# Reading a minibinder interface, side chain by side chain

The target is a Pleurocapsales response regulator containing a CheY-like receiver domain and a GGDEF domain.

Target sequence: MQLLKMIDGSERQCELSQIYKPLILIVDNDCDNLFFASCVIKSLGMRYLATDNGEECLRLVYELLPDLILLDIVMPKINGLEIIVTIRQTENISHIPIIAVTGLTRPEDIAKIIEGGCDDYLVKPYLIEDLEEKIHRYLKYY

Starting binder: MTVEEFLEELYDEIEKKINEFIEETKGWSEGEVFFAMAILKQKIHEKYVDKFVRVTRAEFPDIEMTEEELKYQHKKVVAQLAFQMYERELARLN

Computed backbone of the complex, before any changes:
């Protein structure tokens, strides 16, 4: 009885205390990139979910309404620009901030990323402070 | 009533609806569950959102959020709690 009560109360209190924290969806299939980004996000007092699947990404965005999407667009298995276009064309989720993560540095490549509909970008490798600054820029109420 | 008290009541309502939903949707395809969950979340949101706005404005009269921004916050809360409860309860059944 005491264990069940403690577990139940712990789950409720955890879920309710966390619901006010921003939720960031990380779309990246590199475990080092995921770990780095997740550590920064947690240090800011925020939550995250991660996926390496474009279809799962779209499902999670629709179902959870994350506060920001950190999307690696230069991965071989994920068409990041197509994901951005799909999100921007879907009324209920079209407003969600998208920060594109890219290894591309040419101005014409970055222009295509921005024209695709993302709100900002980060060039890999990026610093902790660069990610923090972008997150704070687009999460106005945190 | 405080926002915290409201969220406690909303939590109880979502939990009840999610438990009923899991029972009602046993054997359904992933696609059927996805659409039914979307309808459930929208119904809960519509039922409680106006109260959320009133309670929030009463407790925080100087809050710098529009009514539409507050309604969106409520929509996010419903969606995220429903998702977490569904996934948690489904894991317990496996």
């Amino acid at each position: 009885m005491q264990l069940l009560k403690m577990i139940d109360g712990s789950e409720r209190q955890c879920e309710l205390s966390q619901i006010y924290k921003p939720l960031i969806l990380i779309v990246d299939n590199d475990c080092d990139n995921l770990f780095f980004a997740s550590c920064v996000i947690k240090s800011l007092g925020m939550r995250y979910l991660a996926t390496d699947n474009g279809e799962e990404c779209l499902r999670l965005v629709y179902e959870l309404l994350p506060d920001l999407i950190l999307l690696d667009i230069v991965m071989p298995k994920i068409n990041g620009l197509e994901i951005i276009v799909t999100i921007r064309q879907t009324e209920n989720i079209s407003h969600i901030p998208i920060i594109a993560v890219t290894g591309l540095t040419r101005p014409e490549d970055i222009a295509k990323i921005i024209e695709g509909g993302c709100d900002d970008y980060l060039v890999k490798p990026y610093l902790i402070e660069d990610l923090e600054e972008k997150i704070h820029r687009y999460l106005k109420y945190y | 009533m405080t926002v915290e008290e409201f969220l406690e009541e909303l939590y109880d309502e979502i939990e009840k609806k999610i438990n009923e939903f899991i029972e009602e949707t046993k054997g359904w395809s992933e696609g059927e569950v996805f659409f039914a969950m979307a309808i459930l979340k929208q119904k809960i949101h519509e039922k409680y959102v106006d109260k959320f706005v009133r309670v929030t404005r009463a407790e925080f009269p100087d809050i710098e959020m529009t009514e539409e921004e507050l309604k969106y916050q409520h929509k996010k809360v419903v969606a995220q709690l429903a998702f977490q409860m569904y996934e948690r309860e489904l894991a317990r059944l496996n």

All structures here are computer models, and effects on binding are predicted from them rather than measured.

## The first helix and the helical face

The first candidate changes Y to F at position 11, K to D at position 43 and E to D at position 64. The binder's Y11, in helix 1, lies against the target's R12, E15 and L16 and hydrogen-bonds to E15, while the other two make little or no contact. Predicted affinity decreases sharply. Phenylalanine keeps the packing but lacks the bonding hydroxyl, a plausible cost, though the aspartates may contribute.

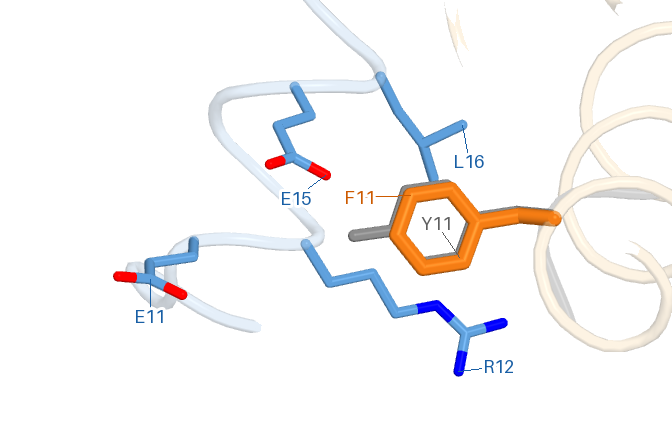
Y to F at position 11 (old side chain gray, new orange), with target E11, R12, E15 and L16 in blue. In every panel, a dashed line is a polar contact in that particular model; a bond that most other predictions lack is treated as absent in the text.

Next come F to N at position 34, Q to V at position 80 and L to W at position 81. In helix 2, F34 covers the target's R59, Y62 and E63. In helix 3, Q80 hydrogen-bonds to the target's R47 and L64 backbone, and L81 meets its I19. The modelled interaction gets much weaker. The binder docks differently, with tryptophan against target C14, suggesting that the new shapes don't fit the original site.

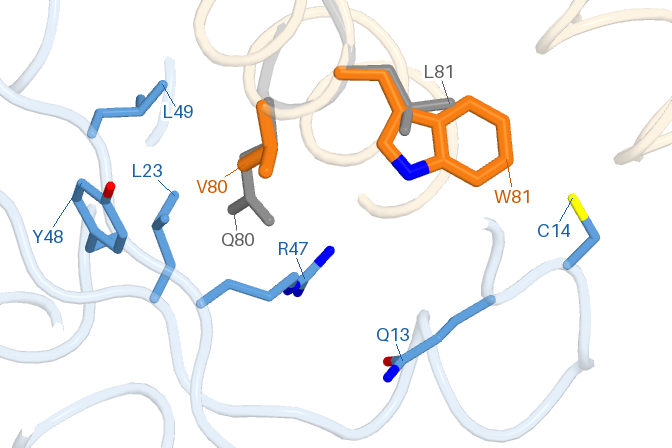
Q to V at position 80 and L to W at position 81 near target C14, R47 and L49, with the old binder overlaid on the new pose.

Changing only Y to V at position 11 removes the ring from the target's R12, E15 and L16. Predicted binding is far weaker. Valine just grazes L16, the pose shifts, and the binder's E8 and D12 lose their salt bridges to R12. The ring probably braces this region.

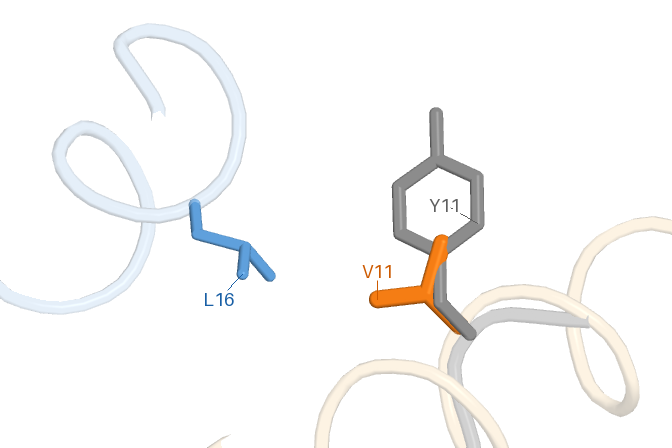
Y to V at position 11 near target L16, with the old binder overlaid on the new pose.

## Along the third helix

The binder's Y72 rests on the target's H95 and hydrogen-bonds to it. Replacing Y with F at position 72 is expected to reduce affinity. The ring still meets H95 and adds target L65, but that packing apparently cannot repay the lost hydrogen bond.

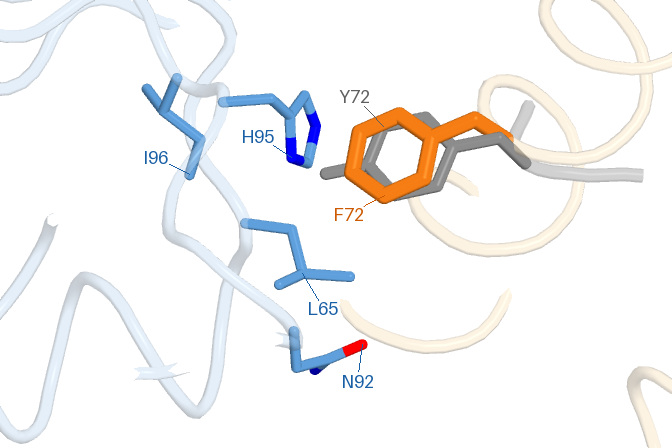
Y to F at position 72 among target L65, N92, H95 and I96.

Another candidate combines K to R at position 75, K to S at position 76 and F to R at position 83. Both lysines touch the target's L65, K76 pairs with its D67, and F83 covers its L60 and L64. Predicted affinity decreases steeply. The D67 salt bridge disappears, and the binder's R83 pairs with target E63 but sits near the positive R59. Both the lost bridge and the repulsion could matter.

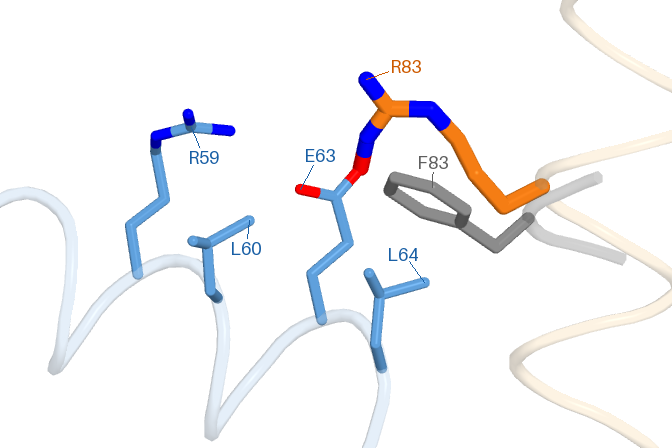
F to R at position 83 beside target R59, L60, E63 and L64.

L to V at position 81 shortens a side chain that rests on the target's I19. This is predicted to be very damaging. Valine makes no lasting contact, and the shifted binder loses several contacts with target R12, so leucine's reach seems to help set the pose.

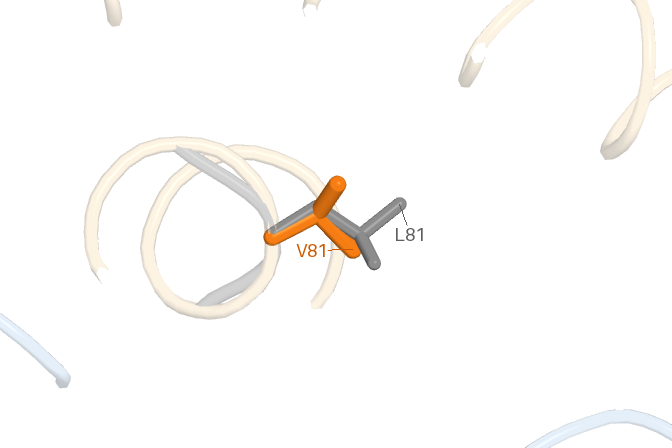
L to V at position 81, with the old binder overlaid on the new pose.

## Around the target's L64 and Y20

The next replacements are Y to N at position 48, E to D at position 64 and Q to P at position 84. The binder's Y48 has no stable contact, its loop residue E64 grazes target Y141, and its Q84 skims target E15 and R47. Predicted affinity increases, and all three carry forward in the best design so far. The binder's P84 and A79 now meet target L64, its V3 reaches Y20, and its K41 forms a salt bridge with E63. Proline may reshape helix 3 for a closer fit, but no replacement is tested alone.

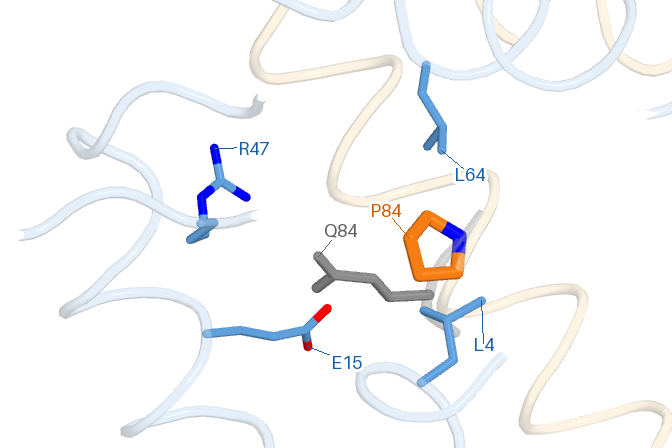
Q to P at position 84 with target L4, E15, R47 and L64.

On that background, F to H at position 52 alters a helix 2 residue with no consistent target contact. The modelled interaction gets stronger, making this the best design so far. Histidine hydrogen-bonds to the target's Y20, and the binder's Q73 settles against the same ring. The likely benefit is a ring nitrogen, a bonding partner that phenylalanine lacks.

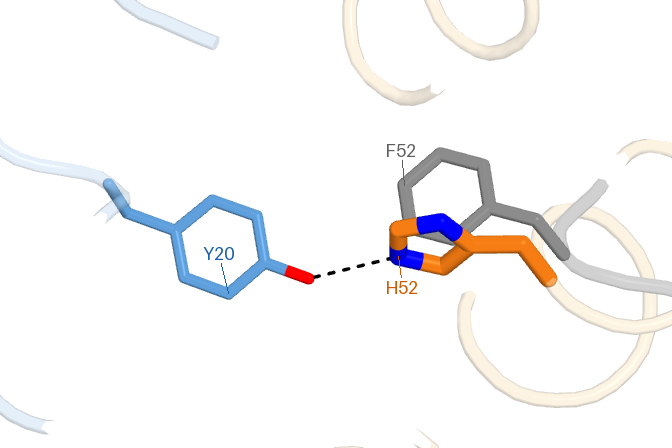
F to H at position 52 beside target Y20.

## Charged contacts and their neighbours

Now come E to P at position 8, E to S at position 15 and K to Y at position 41. The binder's E8 and K41 form salt bridges with target R12 and E63 respectively, while its E15 brushes R12. Predicted binding is much weaker. A backbone hydrogen bond to R12 survives, but both bridges vanish, and proline may also strain helix 1.

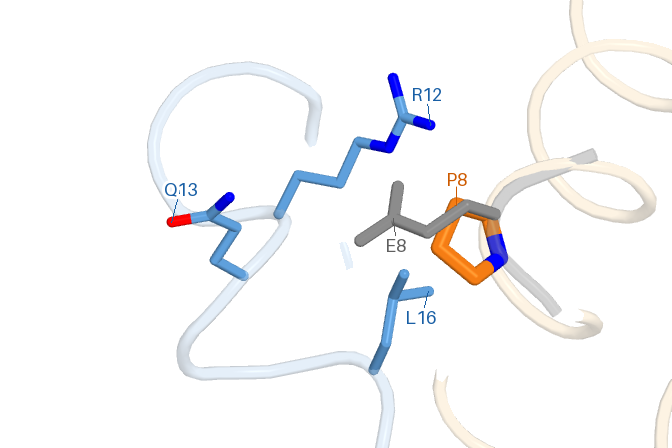
E to P at position 8 near target R12, Q13 and L16.

Another candidate makes L to I at position 7, F to Y at position 83 and R to E at position 88. The binder's L7 touches target Y20, its F83 spans R59, E63 and L64, and its R88 pairs with E11 and E15. Predicted affinity decreases. Isoleucine keeps Y20 and tyrosine hydrogen-bonds to R59, but the charge reversal removes two salt bridges, which may outweigh the new bond.

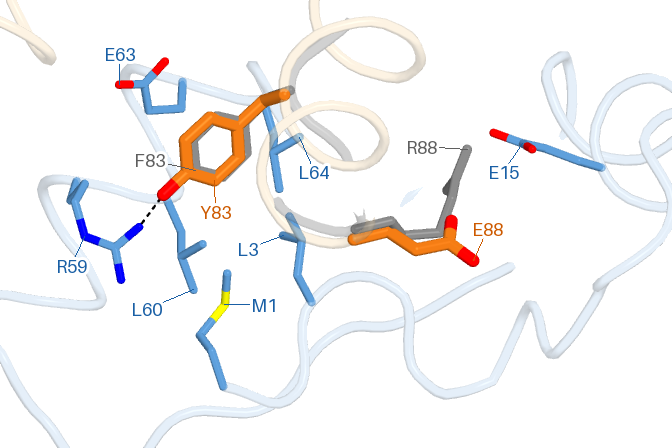
F to Y at position 83 and R to E at position 88, with target E15, R59, E63 and L64.

E to Y at position 8, M to Y at position 65 and P to V at position 84 replace residues contacting the target's R12, Y142 and L64, respectively. The set is expected to reduce affinity greatly. The new side chains find packing, but the position 8 salt bridge and the H52 bond to target Y20 are gone. Added bulk seems a poor substitute for those polar pairs.

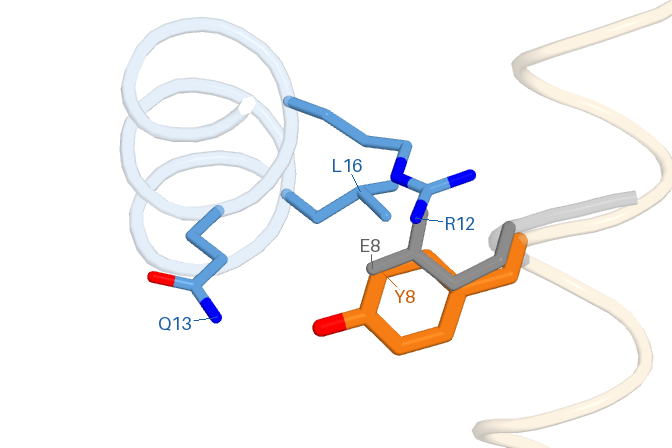
E to Y at position 8 near target R12, Q13 and L16.

Next are E to M at position 69, Q to A at position 80 and E to S at position 87. The binder's E69 has no regular partner, its Q80 hydrogen-bonds to target R47 and the L64 and L65 backbone, and its E87 pairs with target R59. The modelled interaction gets far weaker. Alanine touches target I19, but those hydrogen bonds and the salt bridge are lost, probably explaining the drop.

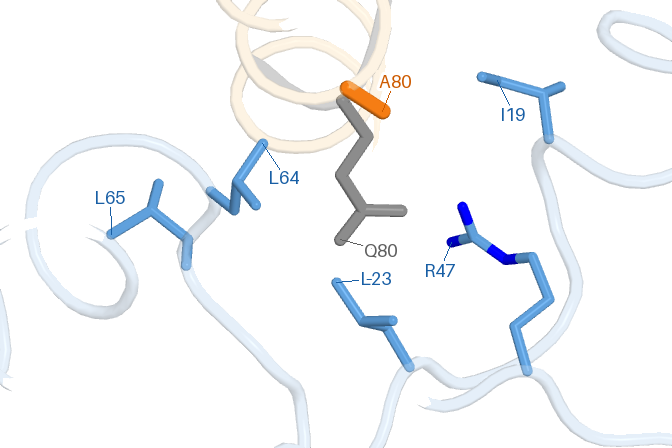
Q to A at position 80 among target I19, L23, R47, L64 and L65.

M to K at position 37, H to Y at position 52 and E to V at position 87 alter a glancing contact with target E63, the hydrogen bond to its Y20 and the bridge to its R59. Together they are predicted to be damaging. Lysine gains a salt bridge with E63, apparently too little to offset losing the other two interactions.

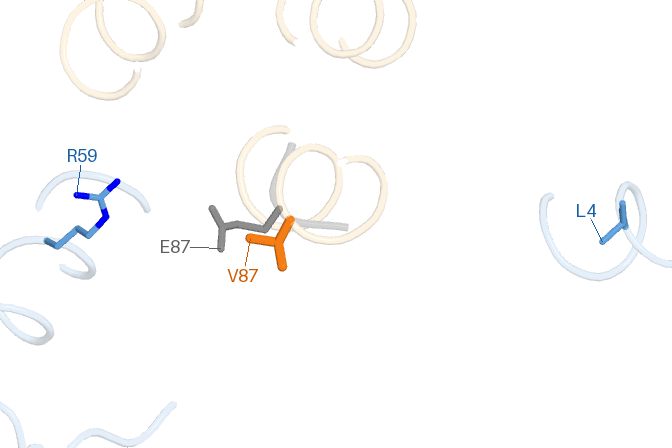
E to V at position 87 near target L4 and R59.

## Packing across the helices

The binder's F34 leans on the target's Y62 and E63. Changing F to L at position 34 is predicted to be tolerated, with affinity about level, and the best design so far keeps phenylalanine. Leucine touches the same pair, so an aromatic ring appears unnecessary.

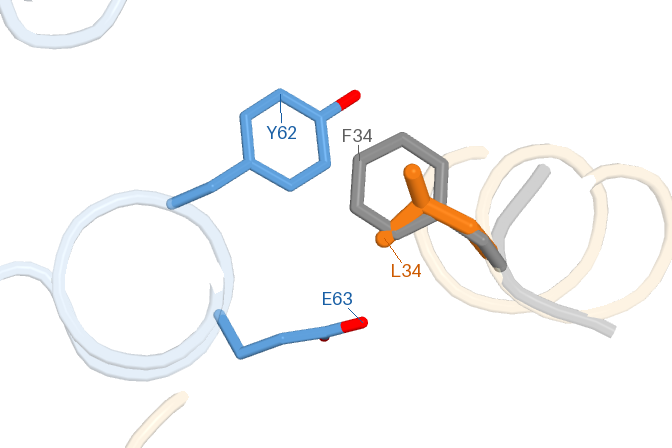
F to L at position 34 against target Y62 and E63.

Y to W at position 11, M to E at position 37 and K to L at position 75 follow. The tyrosine sits on target R12 and L16, the methionine grazes its E63, and the lysine touches its L65. Predicted binding is weaker. Tryptophan and leucine preserve the packing, but the new glutamate lies near E63, making repulsion one possible cause.

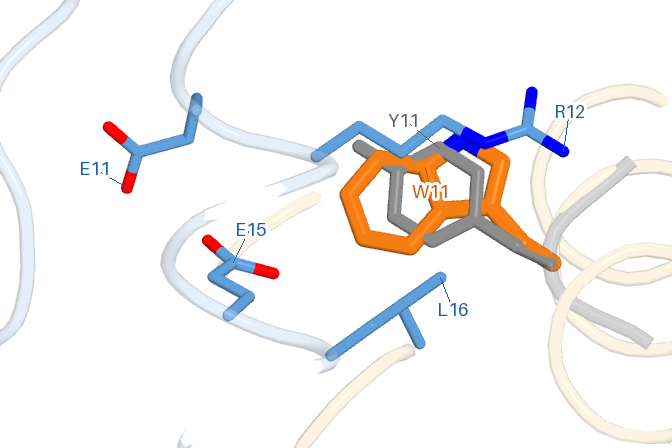
Y to W at position 11 with target E11, R12, E15 and L16.

D to E at position 12, K to L at position 76 and R to M at position 88 replace the salt-bridge partners of target R12, D67, and E11 and E15. Predicted affinity decreases markedly. Leucine still touches target L65, but all those bridges disappear, the likely cost. Even glutamate, with its charge unchanged, misses R12.

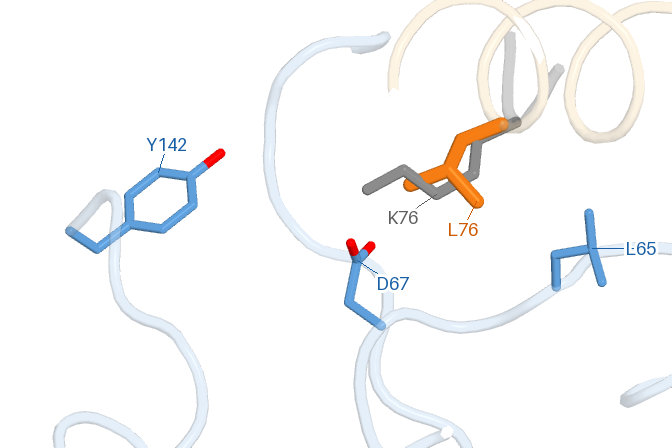
K to L at position 76 near target L65, D67 and Y142.

L to E at position 81 puts a charge where leucine nestles against the target's E15, L16 and I19. The modelled interaction gets weaker. The pose shifts and glutamate only skims target R47, again suggesting that leucine's packing holds the binder in place.

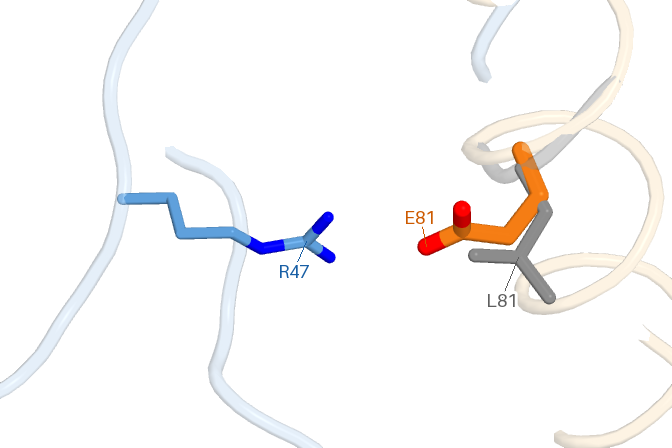
L to E at position 81 near target R47, with the old binder overlaid on the new pose.

F to D at position 83 removes the ring spanning the target's R59, E63 and L64. This is expected to reduce affinity substantially. Aspartate still touches L64 but brings negative charge close to E63, probably adding repulsion to the loss of packing.

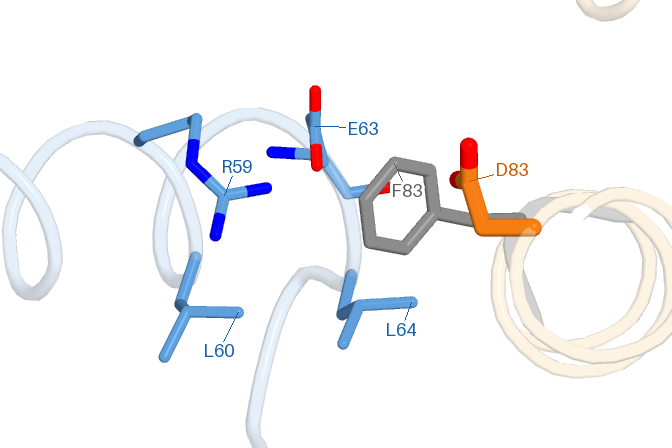
F to D at position 83 beside target R59, L60, E63 and L64.

M to N at position 65, V to R at position 77 and P to Y at position 84 change residues resting on the target's Y142, I19 and L64, respectively. Predicted binding is far weaker. Only the I19 contact persists, and the binder's H52 loses its bond to target Y20. The two larger side chains may disturb how helix 3 sits.

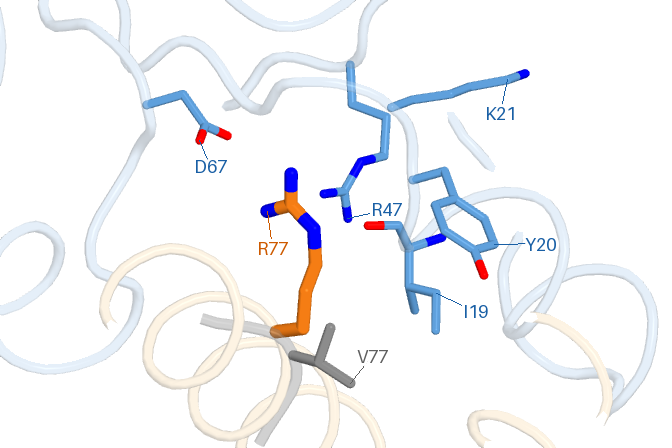
V to R at position 77 among target I19, Y20, K21, R47 and D67.

## The interface as a whole

The best design overall carries Y to N at position 48, F to H at position 52, E to D at position 64 and Q to P at position 84. Its predicted binding is much stronger than the starting binder's.

Final binder: MTVEEFLEELYDEIEKKINEFIEETKGWSEGEVFFAMAILKQKIHEKNVDKHVRVTRAEFPDIDMTEEELKYQHKKVVAQLAFPMYERELARLN

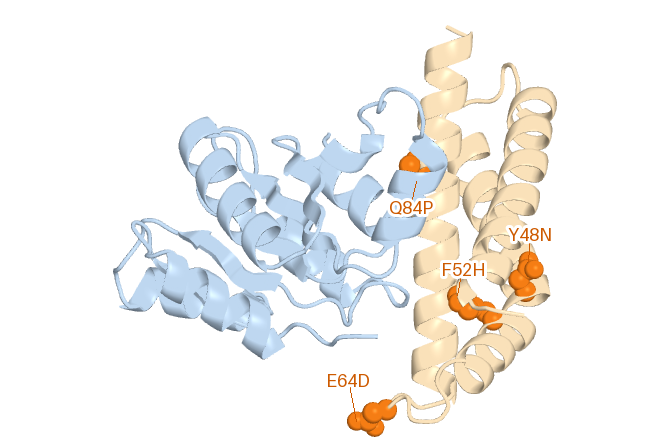
The final complex, with the target pale blue, the binder pale orange and side chains that differ from the start as orange spheres.

The predictions favor a binder that packs against the target's L16, I19 and L64, with tyrosine at position 11, leucine at 81 and phenylalanine at 83. Position 34 accepts phenylalanine or leucine. They also favor hydrogen bonds from histidine at 52 to target Y20 and from tyrosine at 72 to target H95.

Combined replacements point, less directly, to glutamine at binder position 80, proline at 84, acidic residues at 8, 12 and 87, and basic ones at 41, 76 and 88. The models argue against shrinking positions 11 and 81, trading polar pairs for bulk, or placing negative charge beside the target's E63.